Designing a Minibinder Against a DUF4219 Domain-Containing Protein

The target is a DUF4219 domain-containing protein from the rust fungus Austropuccinia psidii MF-1, and the sequence used here may be one domain of it. The binder is a minibinder of 94 residues.

Target sequence: MPEKPLLNNTSHIPILDGHNYTLWSIMMDVELSARGLREFCHSDTPLSSDPSKLIEWNQDNIEVVQLILSRLHQEIIISIVDRLTVKSAKALWAKITIKFAFQTVTNRGRTWVHW

Starting binder sequence: SKKEEEKESLIFALFRLLKKSNPGFSGSKKEKKKWVEKNFPNDDDIVNNFLKYTVYELQADLVAEQAKAAGLSEEEIKAIEAEFKKKAEAVKSA

Predicted complex (target, then binder):
Amino acid sequence: MPEKPLLNNTSHIPILDGHNYTLWSIMMDVELSARGLREFCHSDTPLSSDPSKLIEWNQDNIEVVQLILSRLHQEIIISIVDRLTVKSAKALWAKITIKFAFQTVTNRGRTWVHW
Amino acid sequence: SKKEEEKESLIFALFRLLKKSNPGFSGSKKEKKKWVEKNFPNDDDIVNNFLKYTVYELQADLVAEQAKAAGLSEEEIKAIEAEFKKKAEAVKSA
Repeated sequence: MPEKPLLNNTSHIPILDGHNYTLWSIMMDVELSARGLREFCHSDTPLSSDPSKLIEWNQDNIEVVQLILSRLHQEIIISIVDRLTVKSAKALWAKITIKFAFQTVTNRGRTWVHW
Repeated sequence: SKKEEEKESLIFALFRLLKKSNPGFSGSKKEKKKWVEKNFPNDDDIVNNFLKYTVYELQADLVAEQAKAAGLSEEEIKAIEAEFKKKAEAVKSA
């Protein structure tokens, strides 16, 4: 009998460790797309006057936040979590992107500026 | 060990987020560790479950603000906030 591999099996997504952002981001994007949740990383959670939709969409946002955080090394979680990123998949994804996708370019520019 | 130090650091970072949203989470490091150990007794998942709890707790306030902005009644706002608080509490029993 299989273990509970169903809704929460994300072991195929590597744990982000500062060296594997490209692979991590591709695998995470694929998983979120397969769940129909990719848009929460790129748009604000929609508002609705329908209580059921408001609950559903905010639960979807939380699911994305929790999925992303579950595939981060604990040192990276500590540096990434704040009041906004724990509430918003869009903010969380953006902060990770800024920190890891642009790090090489930013580091080279920062090195020049410091002198 | 380094892993245990990282776990503690994350636990205290999460308490700092909770403290501002809920002043009842003030206390010494010893009291906070005791609270986490009491409420999340499955040691294999203690950090992940406390993280889940923290996300639901902070989201409850945000969802209440969103419901108010969407023009929902005070009864609906309270009900929606309570749903996310219930999800936070359910993490403790998992």

The starting design meets the target mainly through three of its helices. In helix 1, binder Leu10 packs against target Ile77 and Ile78, and binder Leu17 lies against target Val81, Asp82 and Arg83. At the two ends of this stretch are charged binder residues: Glu6 beside target Glu75, and Lys20 beside target Arg83. Helix 3 supplies the longest run of contacts. Its Leu51, Val55, Tyr56, Leu58, Gln59, Leu62, Val63 and Gln66 face a target surface that runs from Leu47 through Asn58, Ile62 and Val65 to Val86 and Lys87. Helix 4 adds Ile80, which rests on target Pro51 and Ile55, and Phe84, which reaches target Ile55, Asn58, Gln59 and Ile62. Nothing here is measured: the structures of the complexes are predicted, and each binding outcome is judged from those predictions.

The first substitution is Phe84→Gln, in helix 4. The phenylalanine packs on target Ile55, Asn58, Gln59 and Ile62. Against the parent, which is still the starting design, Phe84→Gln likely loses on binding, and by a wide margin. The glutamine is not placed with confidence, so its own contacts cannot be described. A likely reason is that a polar side chain replaces a large aromatic one against a surface that includes two isoleucines. The parent stays as it was.

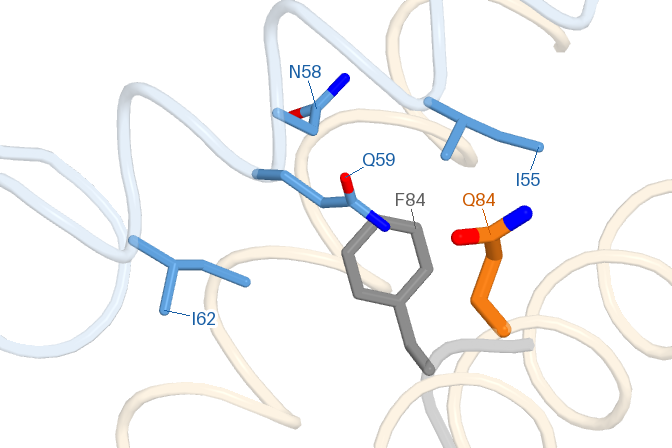
Phe84→Gln, with the variant laid onto the earlier design's pose; the old side chain is gray, the new one orange, and target residues Ile55, Asn58, Gln59 and Ile62 are blue. Dashes in these pictures mark polar contacts in a single prediction; only those that persist from model to model count as bonds in the text.

The next design carries Leu10→Phe, in helix 1, where the leucine sits against target Ile77 and Ile78. If you make Leu10→Phe in this binder, predicted binding to the target goes down. The phenylalanine still packs on the same two isoleucines, but elsewhere binder Leu17 loses its contact with target Arg83, and binder Phe84 loses target Ile55. The bulkier ring probably fits less comfortably here than leucine, though the local contacts alone do not show it. The parent is kept.

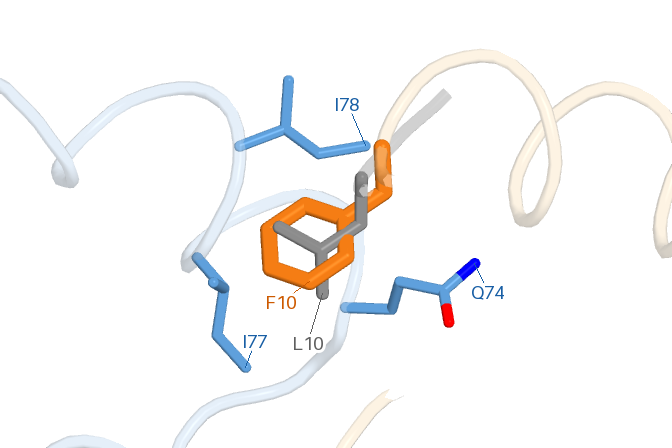
Leu10→Phe beside target residues Gln74, Ile77 and Ile78.

Gln66→His changes a residue near the end of helix 3. The binder's Gln66 packs on target Leu47 and hydrogen-bonds to target Asn58. Introducing Gln66→His into the binder is predicted to decrease its affinity for the target sharply. The model gives no reliable position for the histidine. The ring has a different shape from the glutamine's flexible amide, and probably cannot replace both of its contacts. The starting design remains the parent.

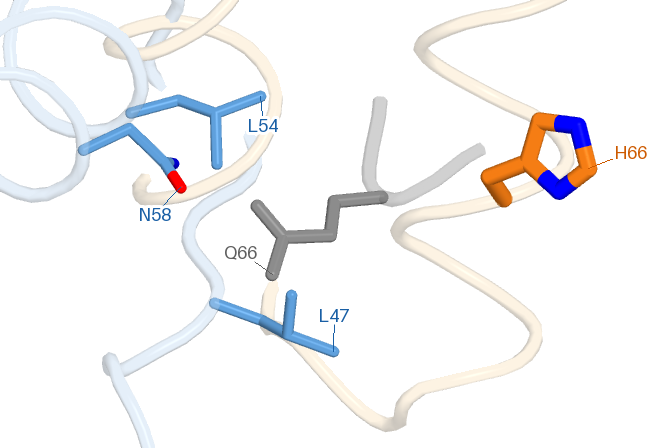
Gln66→His, with the variant laid onto the earlier design's pose, near target residues Leu47, Leu54 and Asn58.

Gln59→Val falls in the middle of helix 3. Binder Gln59 makes a hydrogen bond to target Asn58 and packs on target Ile62. Binding to the target under Gln59→Val is predicted to be badly impaired. Where the valine settles is uncertain in the model. What is certain is that valine's side chain cannot form hydrogen bonds, and the loss of that ability is a plausible cause. The substitution is not carried forward.

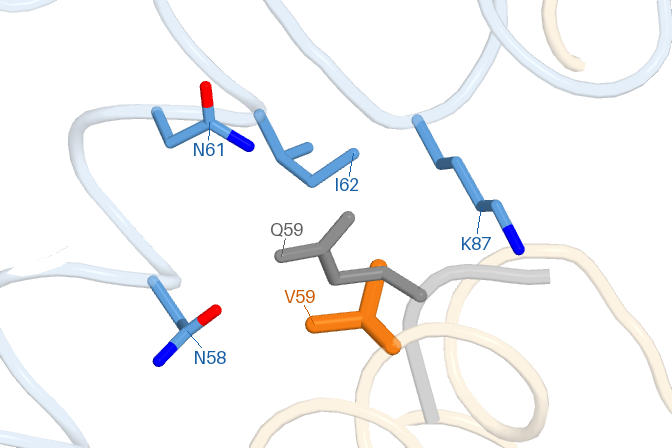
Gln59→Val near target residues Asn58, Asn61, Ile62 and Lys87.

Lys20→Glu is at the far end of helix 1, where the lysine packs on target Arg83 and sets one positive charge beside another. With Lys20→Glu in place, the binder is predicted to outperform the parent. The glutamate makes only slight contact with Arg83, while the backbone of binder Lys52 gains a hydrogen bond to target Gln66. The likely reason is charge: a negative side chain near the arginine replaces a repulsion with an attraction. This design becomes the new parent, so every later one carries Glu20.

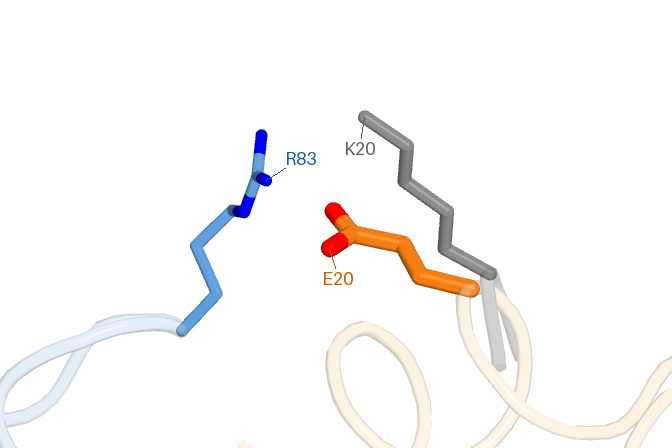
Lys20→Glu beside target residue Arg83.

In this parent, Tyr56→Lys alters another helix 3 residue, whose aromatic ring packs on target Ile62. With Tyr56→Lys, the association of this binder with the target seems to deteriorate greatly, as far as the predictions show. The lysine has no dependable placement. Exchanging an aromatic side chain for a charged one beside an isoleucine probably costs hydrophobic contact. The parent with Glu20 stands.

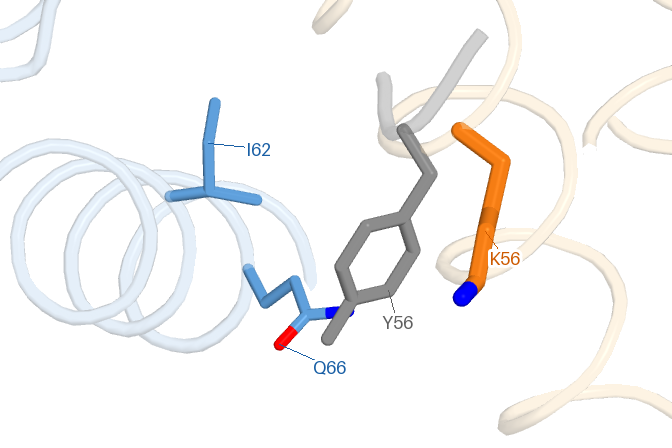
Tyr56→Lys near target residues Ile62 and Gln66.

Ala13→Lys returns to helix 1. Alanine 13 lies between the leucines at 10 and 17, and its small side chain has no steady contact with the target. Against the parent, Ala13→Lys likely wins on binding. The new lysine side chain hydrogen-bonds to the backbone of target Ile78 and Val81. A long, polar side chain can apparently use backbone groups that alanine leaves untouched. The parent now carries both Lys13 and Glu20.

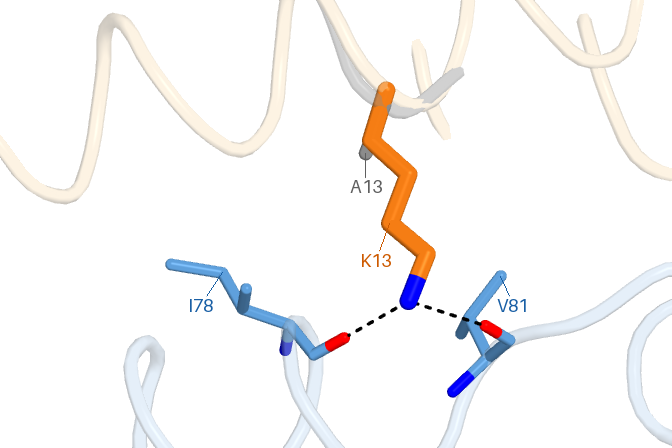
Ala13→Lys beside target residues Ile78 and Val81.

Ile80→Met is a change in helix 4, where the isoleucine packs on target Pro51 and Ile55. If you make Ile80→Met in this binder, predicted binding to the target stays put, or very nearly so. The methionine keeps both contacts and adds target Leu54, while binder Gln66 no longer packs on target Leu47. One hydrophobic side chain seems to serve about as well as the other. The parent keeps Ile80.

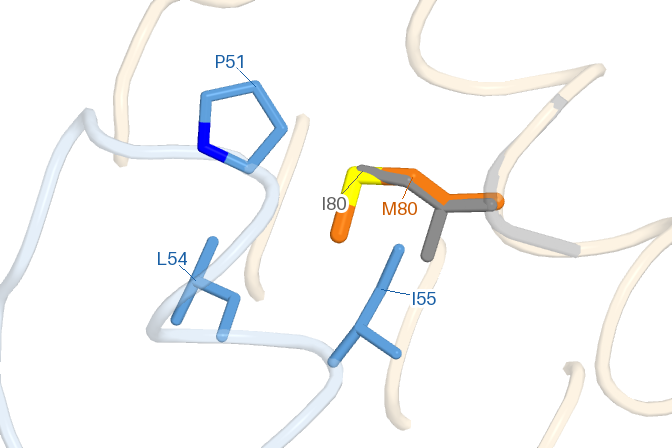
Ile80→Met near target residues Pro51, Leu54 and Ile55.

Leu17→Glu puts a charge in helix 1, at a leucine that packs on target Asp82 in the current parent. Introducing Leu17→Glu into the binder is predicted to decrease its affinity for the target strongly. The glutamate packs on target Asp82 and Arg83, and its side chain hydrogen-bonds to the backbone of Arg83, yet these contacts do not rescue the design. Part of the cost may come from setting a negative charge against the negative Asp82. The leucine stays.

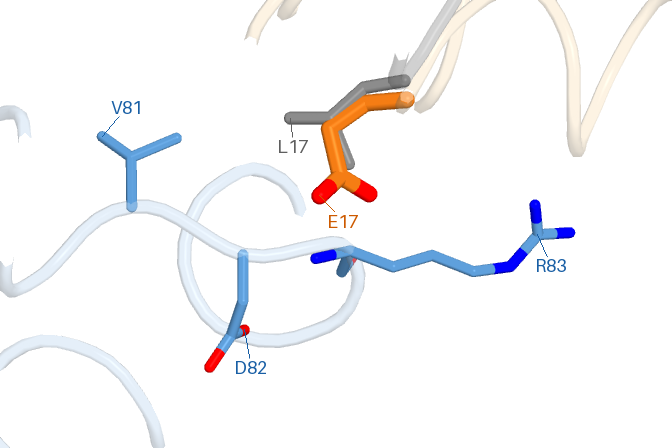
Leu17→Glu beside target residues Val81, Asp82 and Arg83.

Val63→Phe enlarges a side chain in helix 3 that packs on target Asn58. Binding to the target under Val63→Phe is predicted to be severely impaired. The phenylalanine itself touches more, packing on target Leu54, Ile55 and Asn58. Around it, however, binder Gln59 trades its hydrogen bond to target Asn58 for one to the backbone of target Lys87, binder Phe84 loses target Ile55, and binder Lys87 loses target Gln59. The larger ring probably crowds its neighbors. The parent is unchanged.

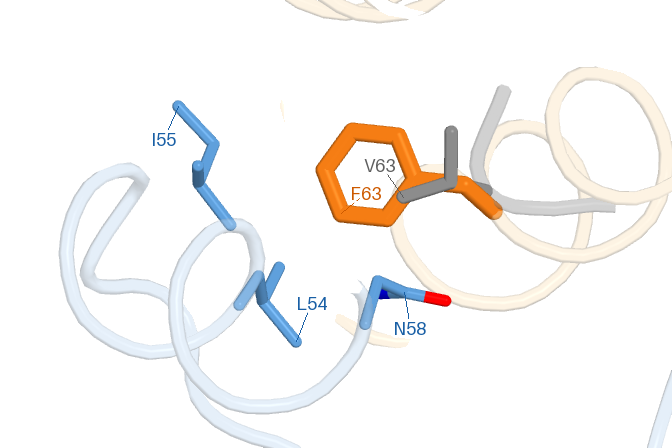
Val63→Phe near target residues Leu54, Ile55 and Asn58.

Gln66→Tyr revisits the helix 3 glutamine that packs on target Leu47 and hydrogen-bonds to target Asn58. With Gln66→Tyr in place, the binder is predicted to underperform the parent by a wide margin. The tyrosine finds other partners, packing on target Thr45 and Leu54 and hydrogen-bonding to Thr45, but both original contacts are gone. As with histidine, a ring seems a poor substitute for the glutamine's slender amide. Gln66 is retained.

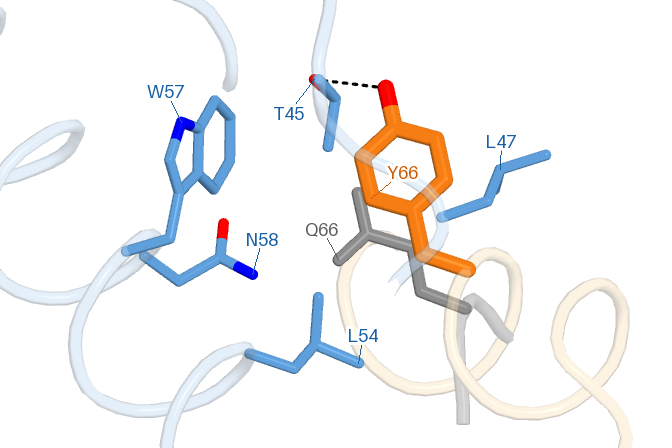
Gln66→Tyr near target residues Thr45, Leu47, Leu54, Trp57 and Asn58.

Glu6→Leu is near the start of helix 1, where the glutamate lies close to target Glu75, a residue of the same charge. With Glu6→Leu, the association of this binder with the target seems to hold at about the same predicted level. The leucine packs on target Glu75 and Ile78, while binder Tyr56 loses its contact with target Gln66. Relief from the like charges may be offset by that loss, though the contacts do not settle the matter. Glu6 stays in the parent.

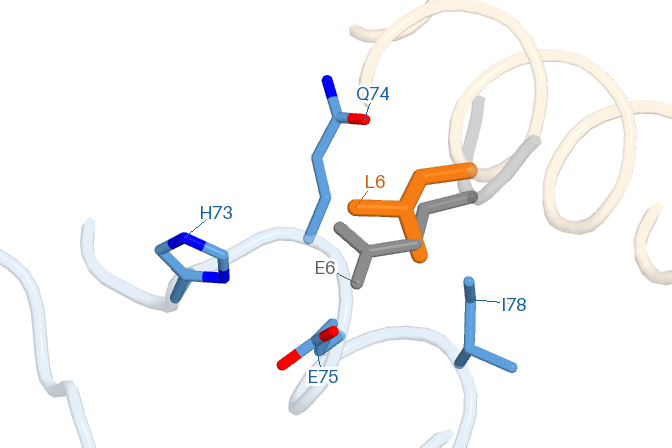
Glu6→Leu beside target residues His73, Gln74, Glu75 and Ile78.

Phe84→Leu tries a second replacement for the helix 4 phenylalanine, which packs on target Ile55, Asn58, Gln59 and Ile62. Against the parent, Phe84→Leu likely loses on binding, and heavily. The leucine keeps no steady contact with the target, and binder Gln59 and Gln66 lose their contacts with target Asn58 and Leu47 respectively. Leucine is hydrophobic, so greasiness alone is apparently not enough; the size of the aromatic ring probably matters too. The parent keeps Phe84.

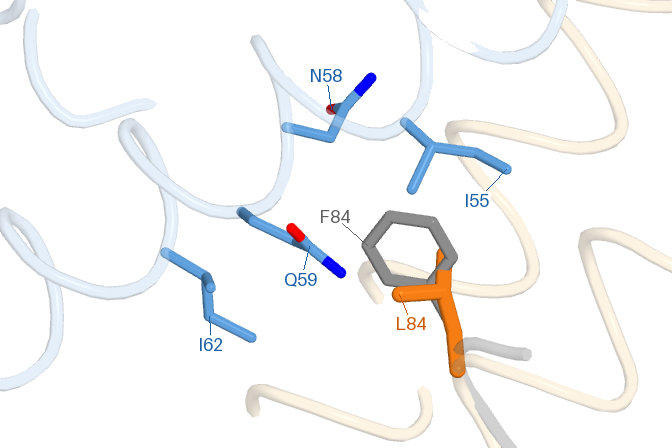
Phe84→Leu near target residues Ile55, Asn58, Gln59 and Ile62.

Lys13→Arg exchanges one positive side chain for another in helix 1. The lysine hydrogen-bonds to the backbone of target Ile78 and Val81. If you make Lys13→Arg in this binder, predicted binding to the target goes down. The arginine keeps the bond to the backbone of Val81 but not the one to Ile78, although binder Val55 gains a contact with target Val86. The bulkier arginine head group may suit this spot less well. Lys13 stays.

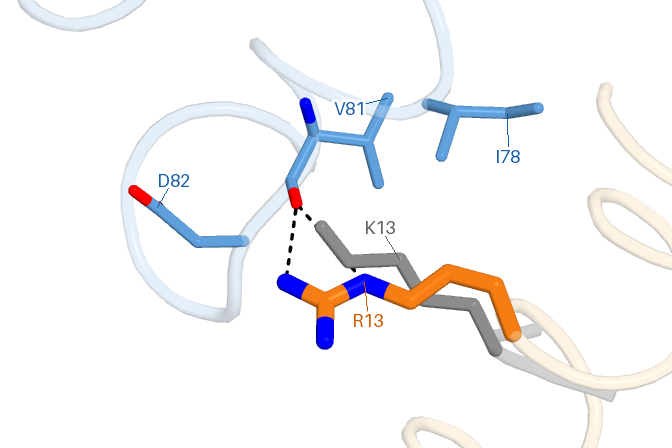
Lys13→Arg beside target residues Ile78, Val81 and Asp82.

Leu58→Val trims a helix 3 side chain that packs on target Val86 and Lys87. Introducing Leu58→Val into the binder is predicted to leave its affinity for the target about unchanged. The valine packs on the same two residues, and binder Glu6 and Val55 pick up contacts with target Gln74 and Val86. A somewhat smaller hydrophobic side chain seems to be tolerated here. The parent is not replaced.

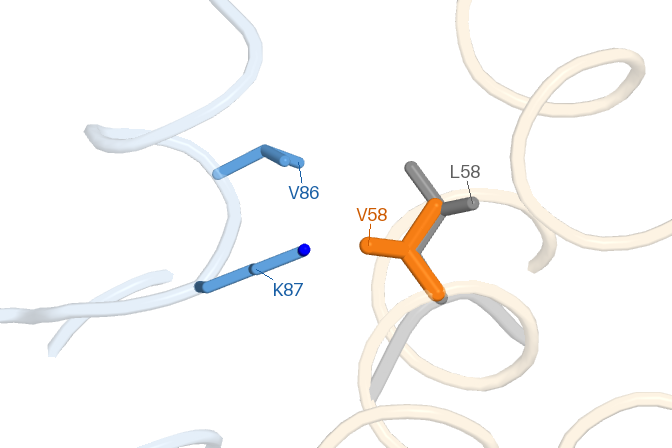
Leu58→Val near target residues Val86 and Lys87.

Gln59→Asn goes back to the middle of helix 3, where binder Gln59 hydrogen-bonds to target Asn58 and packs on target Ile62. Binding to the target under Gln59→Asn is predicted to be improved. The asparagine still packs on Ile62, adds target Lys87, and hydrogen-bonds through its side chain to the backbone of target Val86. Binder Tyr56 also gains a hydrogen bond to target Gln59, while binder Val55 loses target Ile62 and binder Leu58 loses target Lys87. Asparagine keeps the amide that valine lacks, on a shorter side chain, which probably lets it find this new partner. This design becomes the parent.

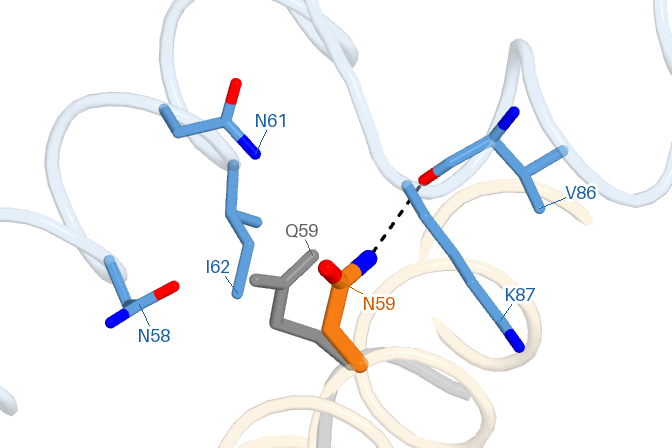
Gln59→Asn near target residues Asn58, Asn61, Ile62, Val86 and Lys87.

The best design overall is therefore the starting binder with Lys20→Glu, Ala13→Lys and Gln59→Asn, and it is predicted to bind far better than the start. In its modelled complex, binder Glu20 now forms a salt bridge with target Arg83.

Final binder sequence: SKKEEEKESLIFKLFRLLKESNPGFSGSKKEKKKWVEKNFPNDDDIVNNFLKYTVYELNADLVAEQAKAAGLSEEEIKAIEAEFKKKAEAVKSA

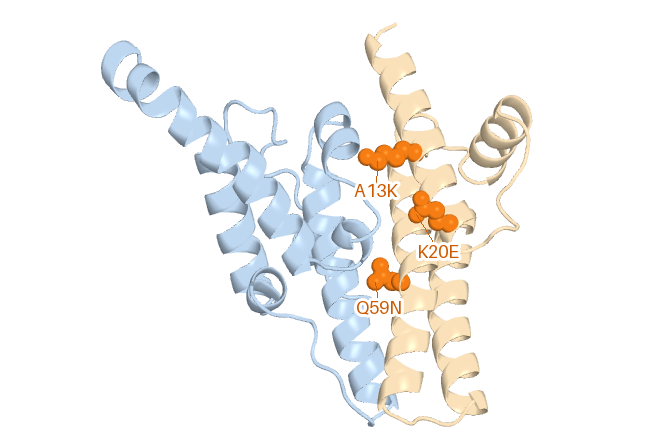
The whole final complex, with the target in pale blue, the binder in pale orange, and the side chains that differ from the starting design, at Lys13, Glu20 and Asn59, as orange spheres.

Taken together, the predictions favor a binder that covers this target with a hydrophobic core and places polar groups precisely around it. Phe84 carries much of the interface: it needs a large aromatic side chain, since both glutamine and leucine cost a great deal. Tyr56 also appears to need its ring, though only lysine has been tried there. Leucine is favored at positions 10 and 17, where a larger ring and a negative charge respectively do worse. Val63 should stay small. Positions 58 and 80 are more forgiving, accepting another hydrophobic side chain at little predicted cost, and position 6 tolerates either glutamate or leucine.

The polar positions are more exacting. Position 66 favors glutamine over either ring tried. Position 59 wants a side chain amide, with asparagine ahead of glutamine and valine far behind. Position 13 favors lysine, which reaches the target's backbone, over both alanine and arginine. Near target Arg83, position 20 favors a negative charge over a positive one. What to avoid follows from this: like charges facing each other at the arginine, a negative charge in place of Leu17, bulky rings where the fit is already close, and polar replacements for the aromatic residues. A new contact is no guarantee either, since several substitutions gain contacts of their own and are still predicted to bind worse.